Client: My target is a zinicin-like metallopeptidase from Bacillota: MAKPTFDEFAAMLDQAVDSIPPHFLRDLTGGFNLQQNKKCEDDYYILGEYIEDSMLGCFIVFYYGSFVALLEDESVDCWKAEIIDTVLHEIQHHLESLAGQEDLAKREIEELAKALKS

The starting design is a 70-residue minibinder: MKLEYRYYYYVAFIEFKGRLYPVPITLVEVIDDEGNSRVRIFGEMPEELLEELLRGDPGTRVKSIHLHKR

Computed backbone of the complex, before any changes:
Amino acid sequence: MAKPTFDEFAAMLDQAVDSIPPHFLRDLTGGFNLQQNKKCEDDYYILGEYIEDSMLGCFIVFYYGSFVALLEDESVDCWKAEIIDTVLHEIQHHLESLAGQEDLAKREIEELAKALKS
Amino acid sequence: MKLEYRYYYYVAFIEFKGRLYPVPITLVEVIDDEGNSRVRIFGEMPEELLEELLRGDPGTRVKSIHLHKR
Repeated sequence: MAKPTFDEFAAMLDQAVDSIPPHFLRDLTGGFNLQQNKKCEDDYYILGEYIEDSMLGCFIVFYYGSFVALLEDESVDCWKAEIIDTVLHEIQHHLESLAGQEDLAKREIEELAKALKS
Repeated sequence: MKLEYRYYYYVAFIEFKGRLYPVPITLVEVIDDEGNSRVRIFGEMPEELLEELLRGDPGTRVKSIHLHKR
């Protein structure tokens, strides 16, 4: 099947974020940032990053090129699943940073992930 | 329908280390049936700006990376 374009990827990401209750996104002052490029570290693709910056605030970055390299010939459902997994992964770290409690944030994200499955 | 969505598209300009970087922004306003609204912001920061932030700004910390085996 044809891989999503960058714009289609952005639309899927918007839908994934829309599925997340707003309180999970509290104080994410820098929002979301989309990069067209692929990013690699050693034997891994970097799909997303959670960044705290003194000037731009807290934000999450997504690398479309990394998704393409990983998922190019996969279904749209596979793309959507990977996108939501990446979003939840980075939001978990944001919540850990806010609360200072790793276990509580992980539990909240795990319950949200279950709720998003039909 | 209980939710209304409004999309706004504009370019923000971010100055960093004496250079001005254009950042395309998509702002999504979500309005509930009581008239309350919230906002989500999506940006396309130029790769060069992101690289400069990560390279030389001590106030910038990568706190998490989502990795997948190549």

What does the site look like?

Consultant: Binder strand 3 pairs with the target's backbone at F32 and L34, beside the helix carrying D14 and D18. Binder strand 4 runs along target Y45 to E52, past helical residues E82 to H93. All structures and binding outcomes here are computed predictions, not measurements.

Client: The first trial combines R40N, K63R and H66V. What happens?

Consultant: Computed binding goes down sharply. Binder R40 forms salt bridges with target D14 and D18, K63 lies against target Y50 and E52, and H66 nestles among target L47, T86 and H89. The variant cannot be placed reliably, and no single substitution can be blamed.

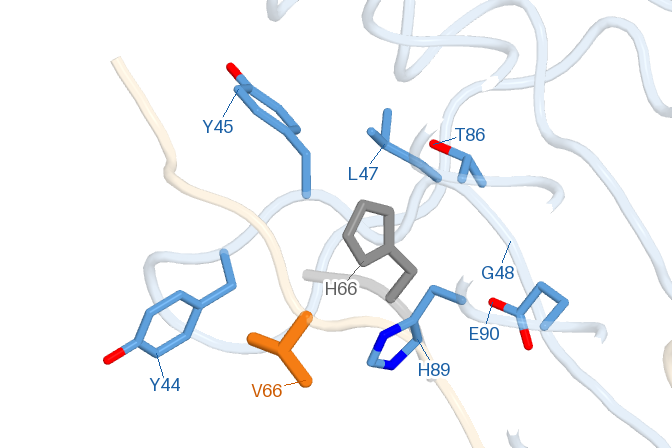
Binder H66V, with the old side chain gray, the new one orange, and target residues including L47, T86 and H89 blue. Only one of the repeated predictions is pictured each time, with dashes for its possible hydrogen bonds; the text counts only contacts that most of the models share.

Client: What about I14L, in strand 1?

Consultant: It is predicted to be strongly deleterious. Isoleucine touches target L56, while leucine leaves the binding mode uncertain. That contact alone doesn't explain so large a loss.

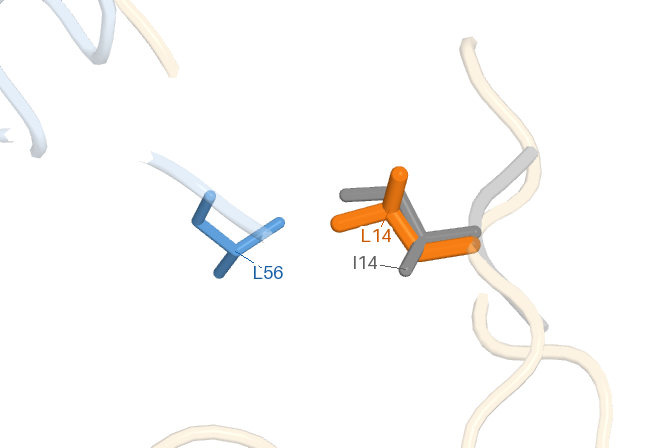
Binder I14L with target L56.

Client: And K69R, in strand 4?

Consultant: The variant is expected to be a much weaker binder. Lysine rests against target Y44. Arginine keeps the charge, but there is no dependable pose to show what goes wrong.

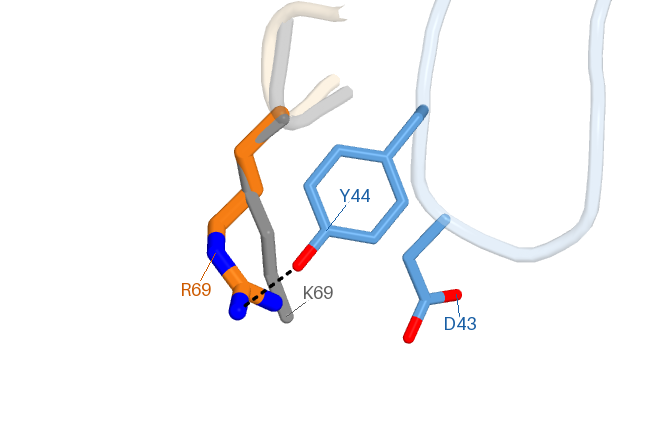
Binder K69R with target D43 and Y44.

Client: How does R70Y fare, at the C-terminus?

Consultant: It is predicted to bind far worse. Arginine hydrogen-bonds to the target's D42 backbone and lies along D43, Y44 and Y45. A rigid ring may not reproduce that fit, though the variant's placement is unreliable.

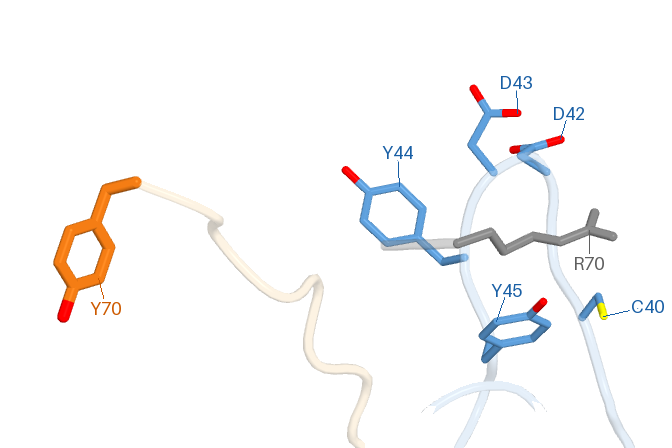
Binder R70Y laid onto the earlier design's pose, with target D42, D43, Y44 and Y45.

Client: What does R38K do in strand 3?

Consultant: It is expected to reduce affinity. Arginine reaches target P22, whereas lysine makes no lasting contact, perhaps because it is shorter and lacks the flat guanidinium group.

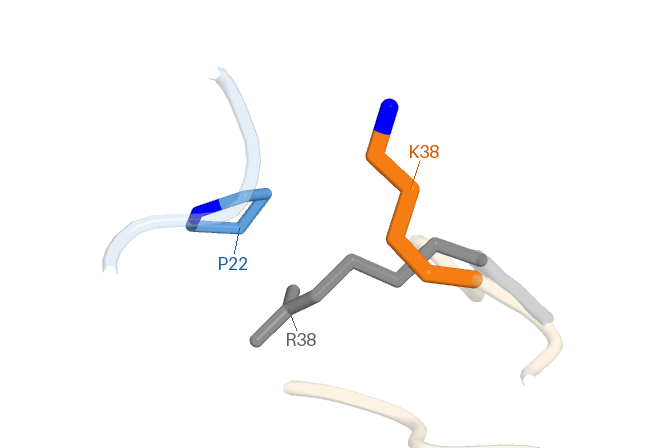
Binder R38K with target P22.

Client: Suppose I14R, I65M and H66F come together?

Consultant: Computed binding goes down. Binder position 14 moves from target L56 to M55, and methionine keeps isoleucine's contacts with target I46 and E49. Phenylalanine preserves the strand pairing but loses histidine's hydrogen bond to target D85, a possible cost that this trial cannot isolate.

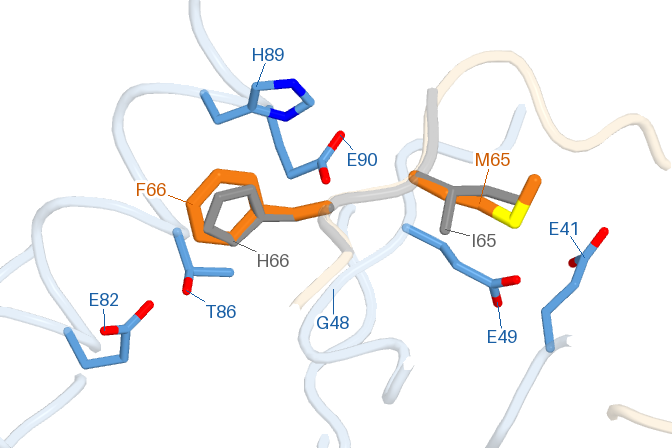
Binder H66F and I65M with target E49, T86, H89 and E90.

Client: And L67F, in strand 4?

Consultant: That is predicted to be deleterious. Leucine sits against target Y44 and I46, but phenylalanine finds no stable contact. The binder shifts, losing hydrogen bonds to target D14 and S54, which suggests the ring fits poorly.

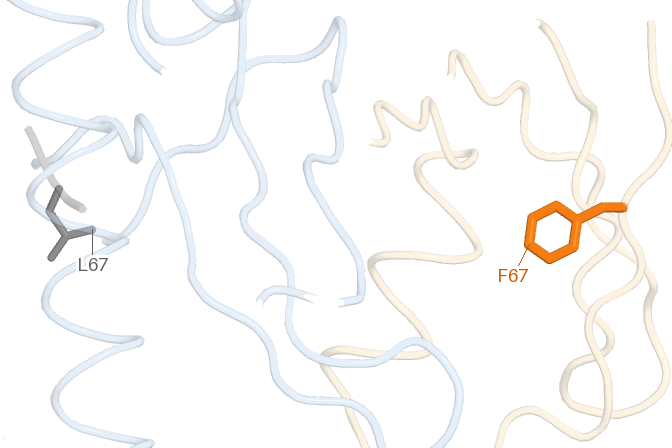
Binder L67F, with the old binder laid onto the new pose.

Client: What about E44N, in the loop after strand 3?

Consultant: It is predicted to be beneficial, and joins the parent sequence. Glutamate leans on target F6, while asparagine only grazes target F6, N33, L34 and Q35. The contacts don't explain the gain, though removing a negative charge may help against this acidic target.

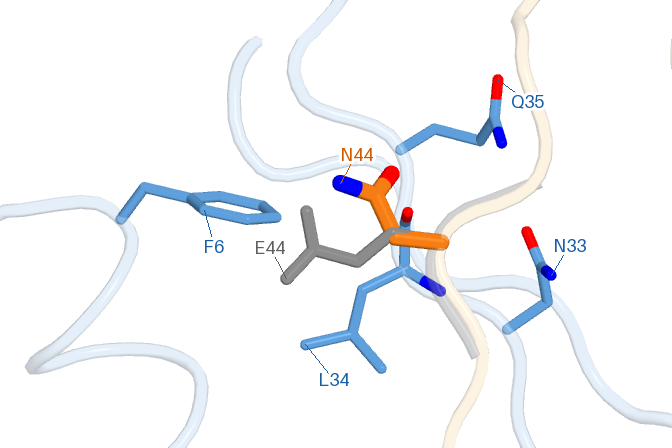
Binder E44N with target F6, N33, L34 and Q35.

Client: How about G43R, S64G and H68R together?

Consultant: Computed binding goes up, and all three enter the parent sequence. Each position keeps its backbone pairing. Binder R43 adds a hydrogen bond to the target's G30 backbone, while G64 gives up serine's bonds to target E90 and H93. Binder R68 retains histidine's contact with target L70 and gains salt bridges to E82 and D85. That charge pairing is a plausible contributor, but the credit belongs to the set.

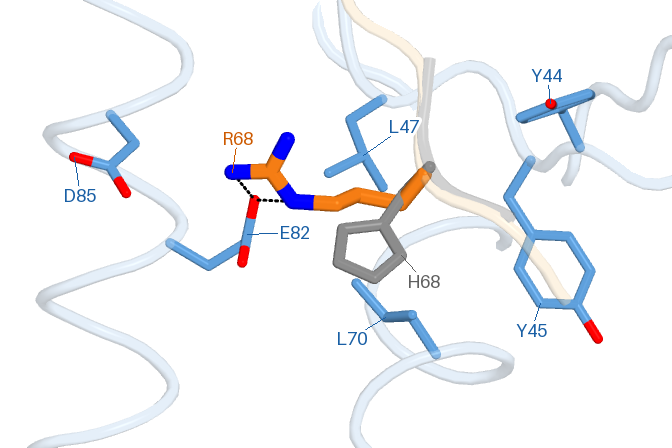
Binder H68R with target Y45, L47, L70, E82 and D85.

Client: What follows from F42R, R43K and N44E?

Consultant: This variant is expected to be a weaker binder. Binder F42 fills a largely hydrophobic patch formed by target L13, D14, V17, F32 and L34. Arginine gains a salt bridge to D14 but abandons much of that patch. Binder K43 keeps the bond to target G30, and E44 returns to target F6. Both the lost packing and the restored glutamate may hurt.

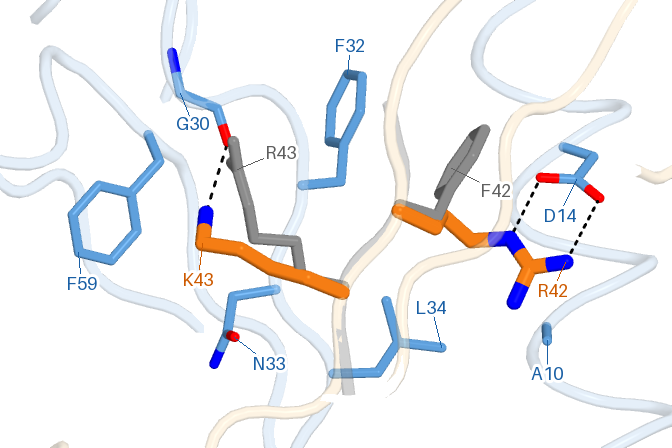
Binder F42R and R43K with target D14, G30, F32 and L34.

Client: And R43F, G64R and I65H?

Consultant: Together they are expected to reduce affinity. Phenylalanine drops the bond to target G30. Binder R64 touches target H93 but no longer pairs with Y50, and binder H65 stays on target I46 while losing a backbone hydrogen bond to H89. A loosened strand 4 could be part of the cause.

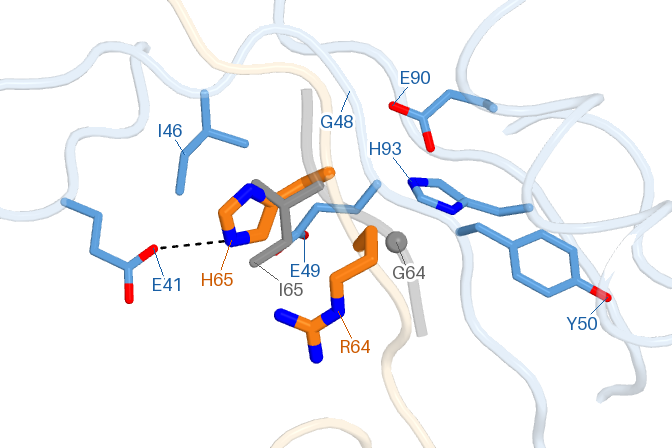
Binder I65H and G64R with target I46, E49, Y50 and H93.

Client: What does Y7F do in strand 1?

Consultant: It is predicted to bind worse. Without the hydroxyl, the hydrogen bond to target D14 goes, and the ring settles by target D7 and A11. Binder Y5 also leaves target D18, so the hydroxyl may help hold this strand in position.

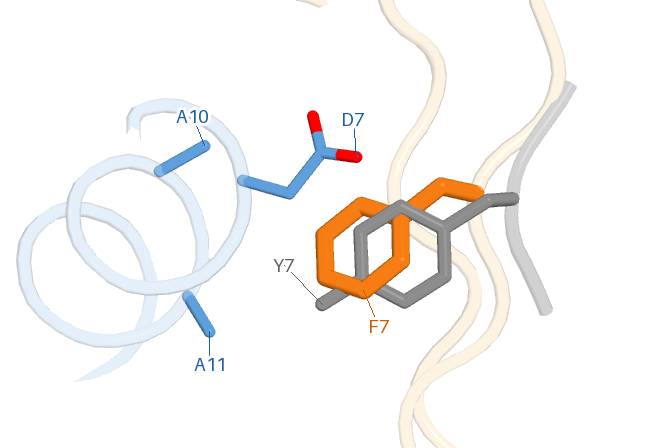
Binder Y7F with target D7, A10 and A11, the old binder laid onto the new pose.

Client: How does L67R fare?

Consultant: It is expected to enhance affinity, and is carried into the parent sequence. Arginine keeps leucine's contacts with target Y44 and I46, and elsewhere binder N44 gains a hydrogen bond to the target's L34 backbone. A flexible chain may fit where phenylalanine's ring does not, and its charge probably suits the acidic surface, although no salt bridge appears there.

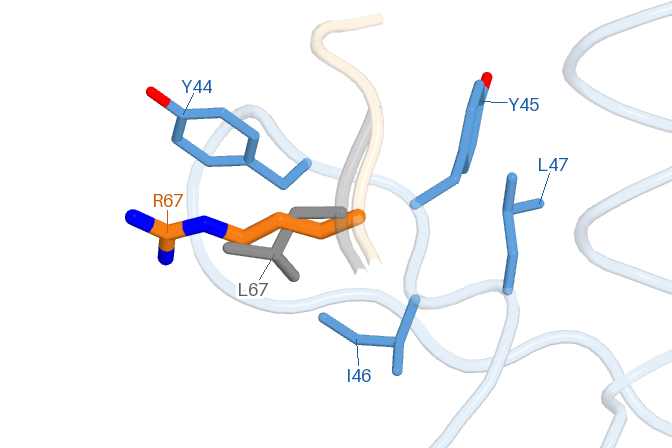
Binder L67R with target Y44, Y45, I46 and L47.

Client: And L50V, in the binder's helix?

Consultant: Computed binding goes down. Leucine spans target Q35 and Y63, whereas valine touches only Q35, apparently too short to reach the ring.

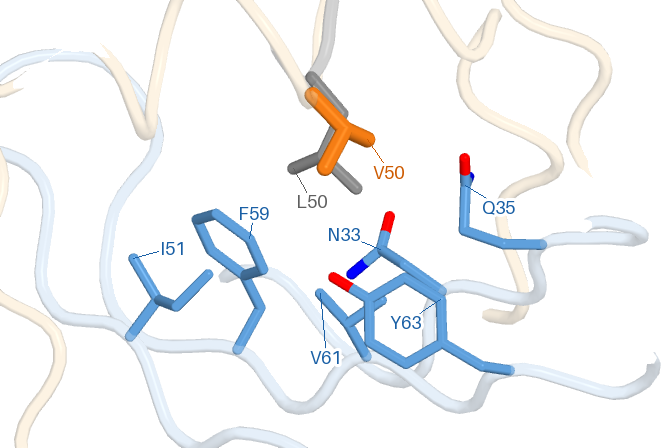
Binder L50V with target Q35, V61 and Y63.

Client: What about L54I, one turn along?

Consultant: It is predicted to be neutral, so the parent sequence keeps leucine. Both side chains rest on target I51, which seems to accept either shape.

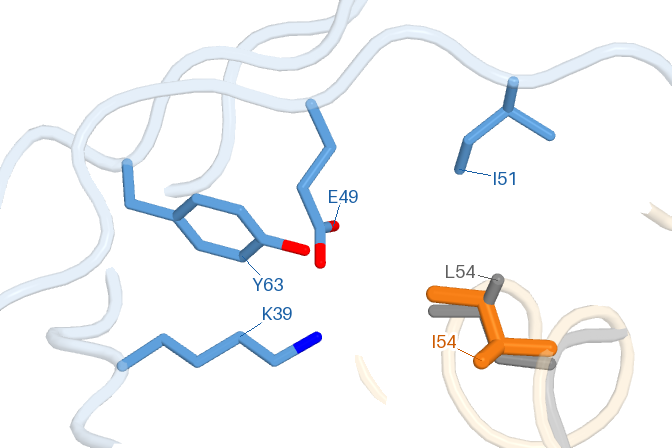
Binder L54I with target K39, E49, I51 and Y63.

Client: Suppose Y7F comes with G56N and R61K?

Consultant: The combination is predicted to be deleterious. Binder position 7 trades target D14 for D7, and binder Y5 again leaves target D18. Neither residue at binder position 56 engages the target steadily, and K61 keeps the backbone pairing with target E52. Y7F is the likeliest cause, given its earlier result alone.

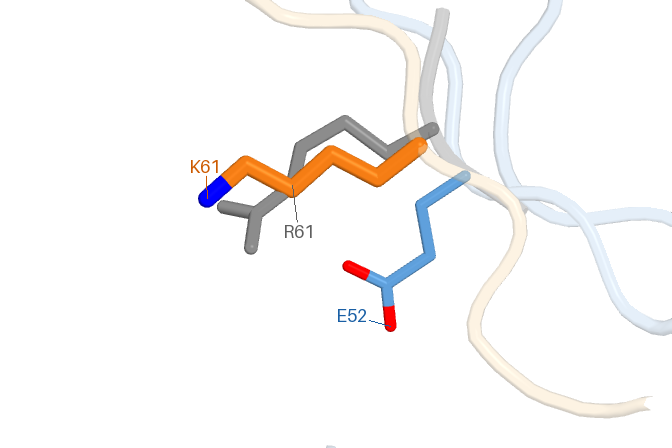
Binder R61K with target E52.

Client: And Y7F alone, now that the parent sequence has R67?

Consultant: It is predicted to bind far worse. The ring again moves from target D14 to D7 and A11, and binder Y5 loses target D18. Binder R38 leaves target P22 for a salt bridge with D14, which apparently does not compensate. The contacts don't show why the penalty is larger here.

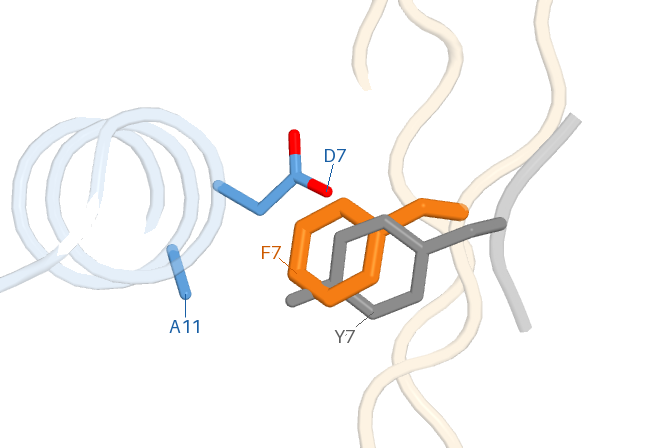
Binder Y7F with target D7 and A11, the old binder laid onto the new pose.

Client: Which design is best overall?

Consultant: The one carrying G43R, E44N, S64G, L67R and H68R, which has a confidently modelled interface and is expected to be a much stronger binder than the start: MKLEYRYYYYVAFIEFKGRLYPVPITLVEVIDDEGNSRVRIFRNMPEELLEELLRGDPGTRVKGIHRRKR

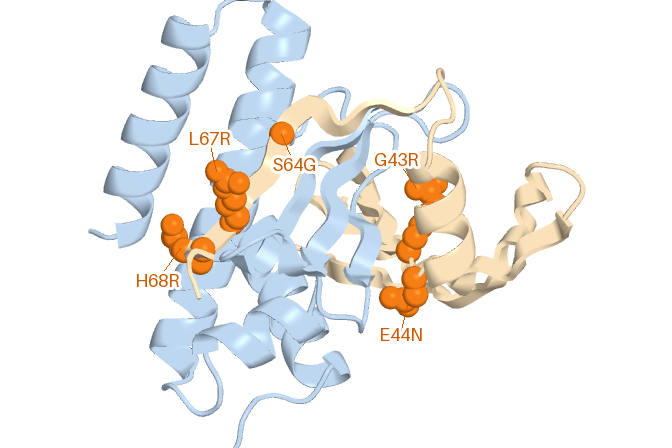
The whole final complex, target pale blue and binder pale orange, with side chains that differ from the start as orange spheres.

Client: So what does this target want from a binder?

Consultant: The predictions favor backbone pairing through binder strands 3 and 4, supported by hydrophobic side chains: phenylalanine at 42, leucine at 50, and leucine or isoleucine at 54. They favor tyrosine at binder position 7, bonded to target D14, and asparagine over glutamate at binder position 44. Arginine is preferred at 67, and arginines at 43 and 68 are favored as a set with glycine at 64, with R68 facing target E82 and D85.

They argue against phenylalanine at binder positions 7 and 67, valine at 50 and tyrosine at 70. Keeping binder F42 and H66 looks prudent, though that evidence comes only from combined substitutions. Positive charge appears to need careful placement, since combinations with arginine at 14, 42 or 64 lower computed binding. Nor is a similar side chain necessarily safe: I14L, R38K and K69R are all predicted to bind worse.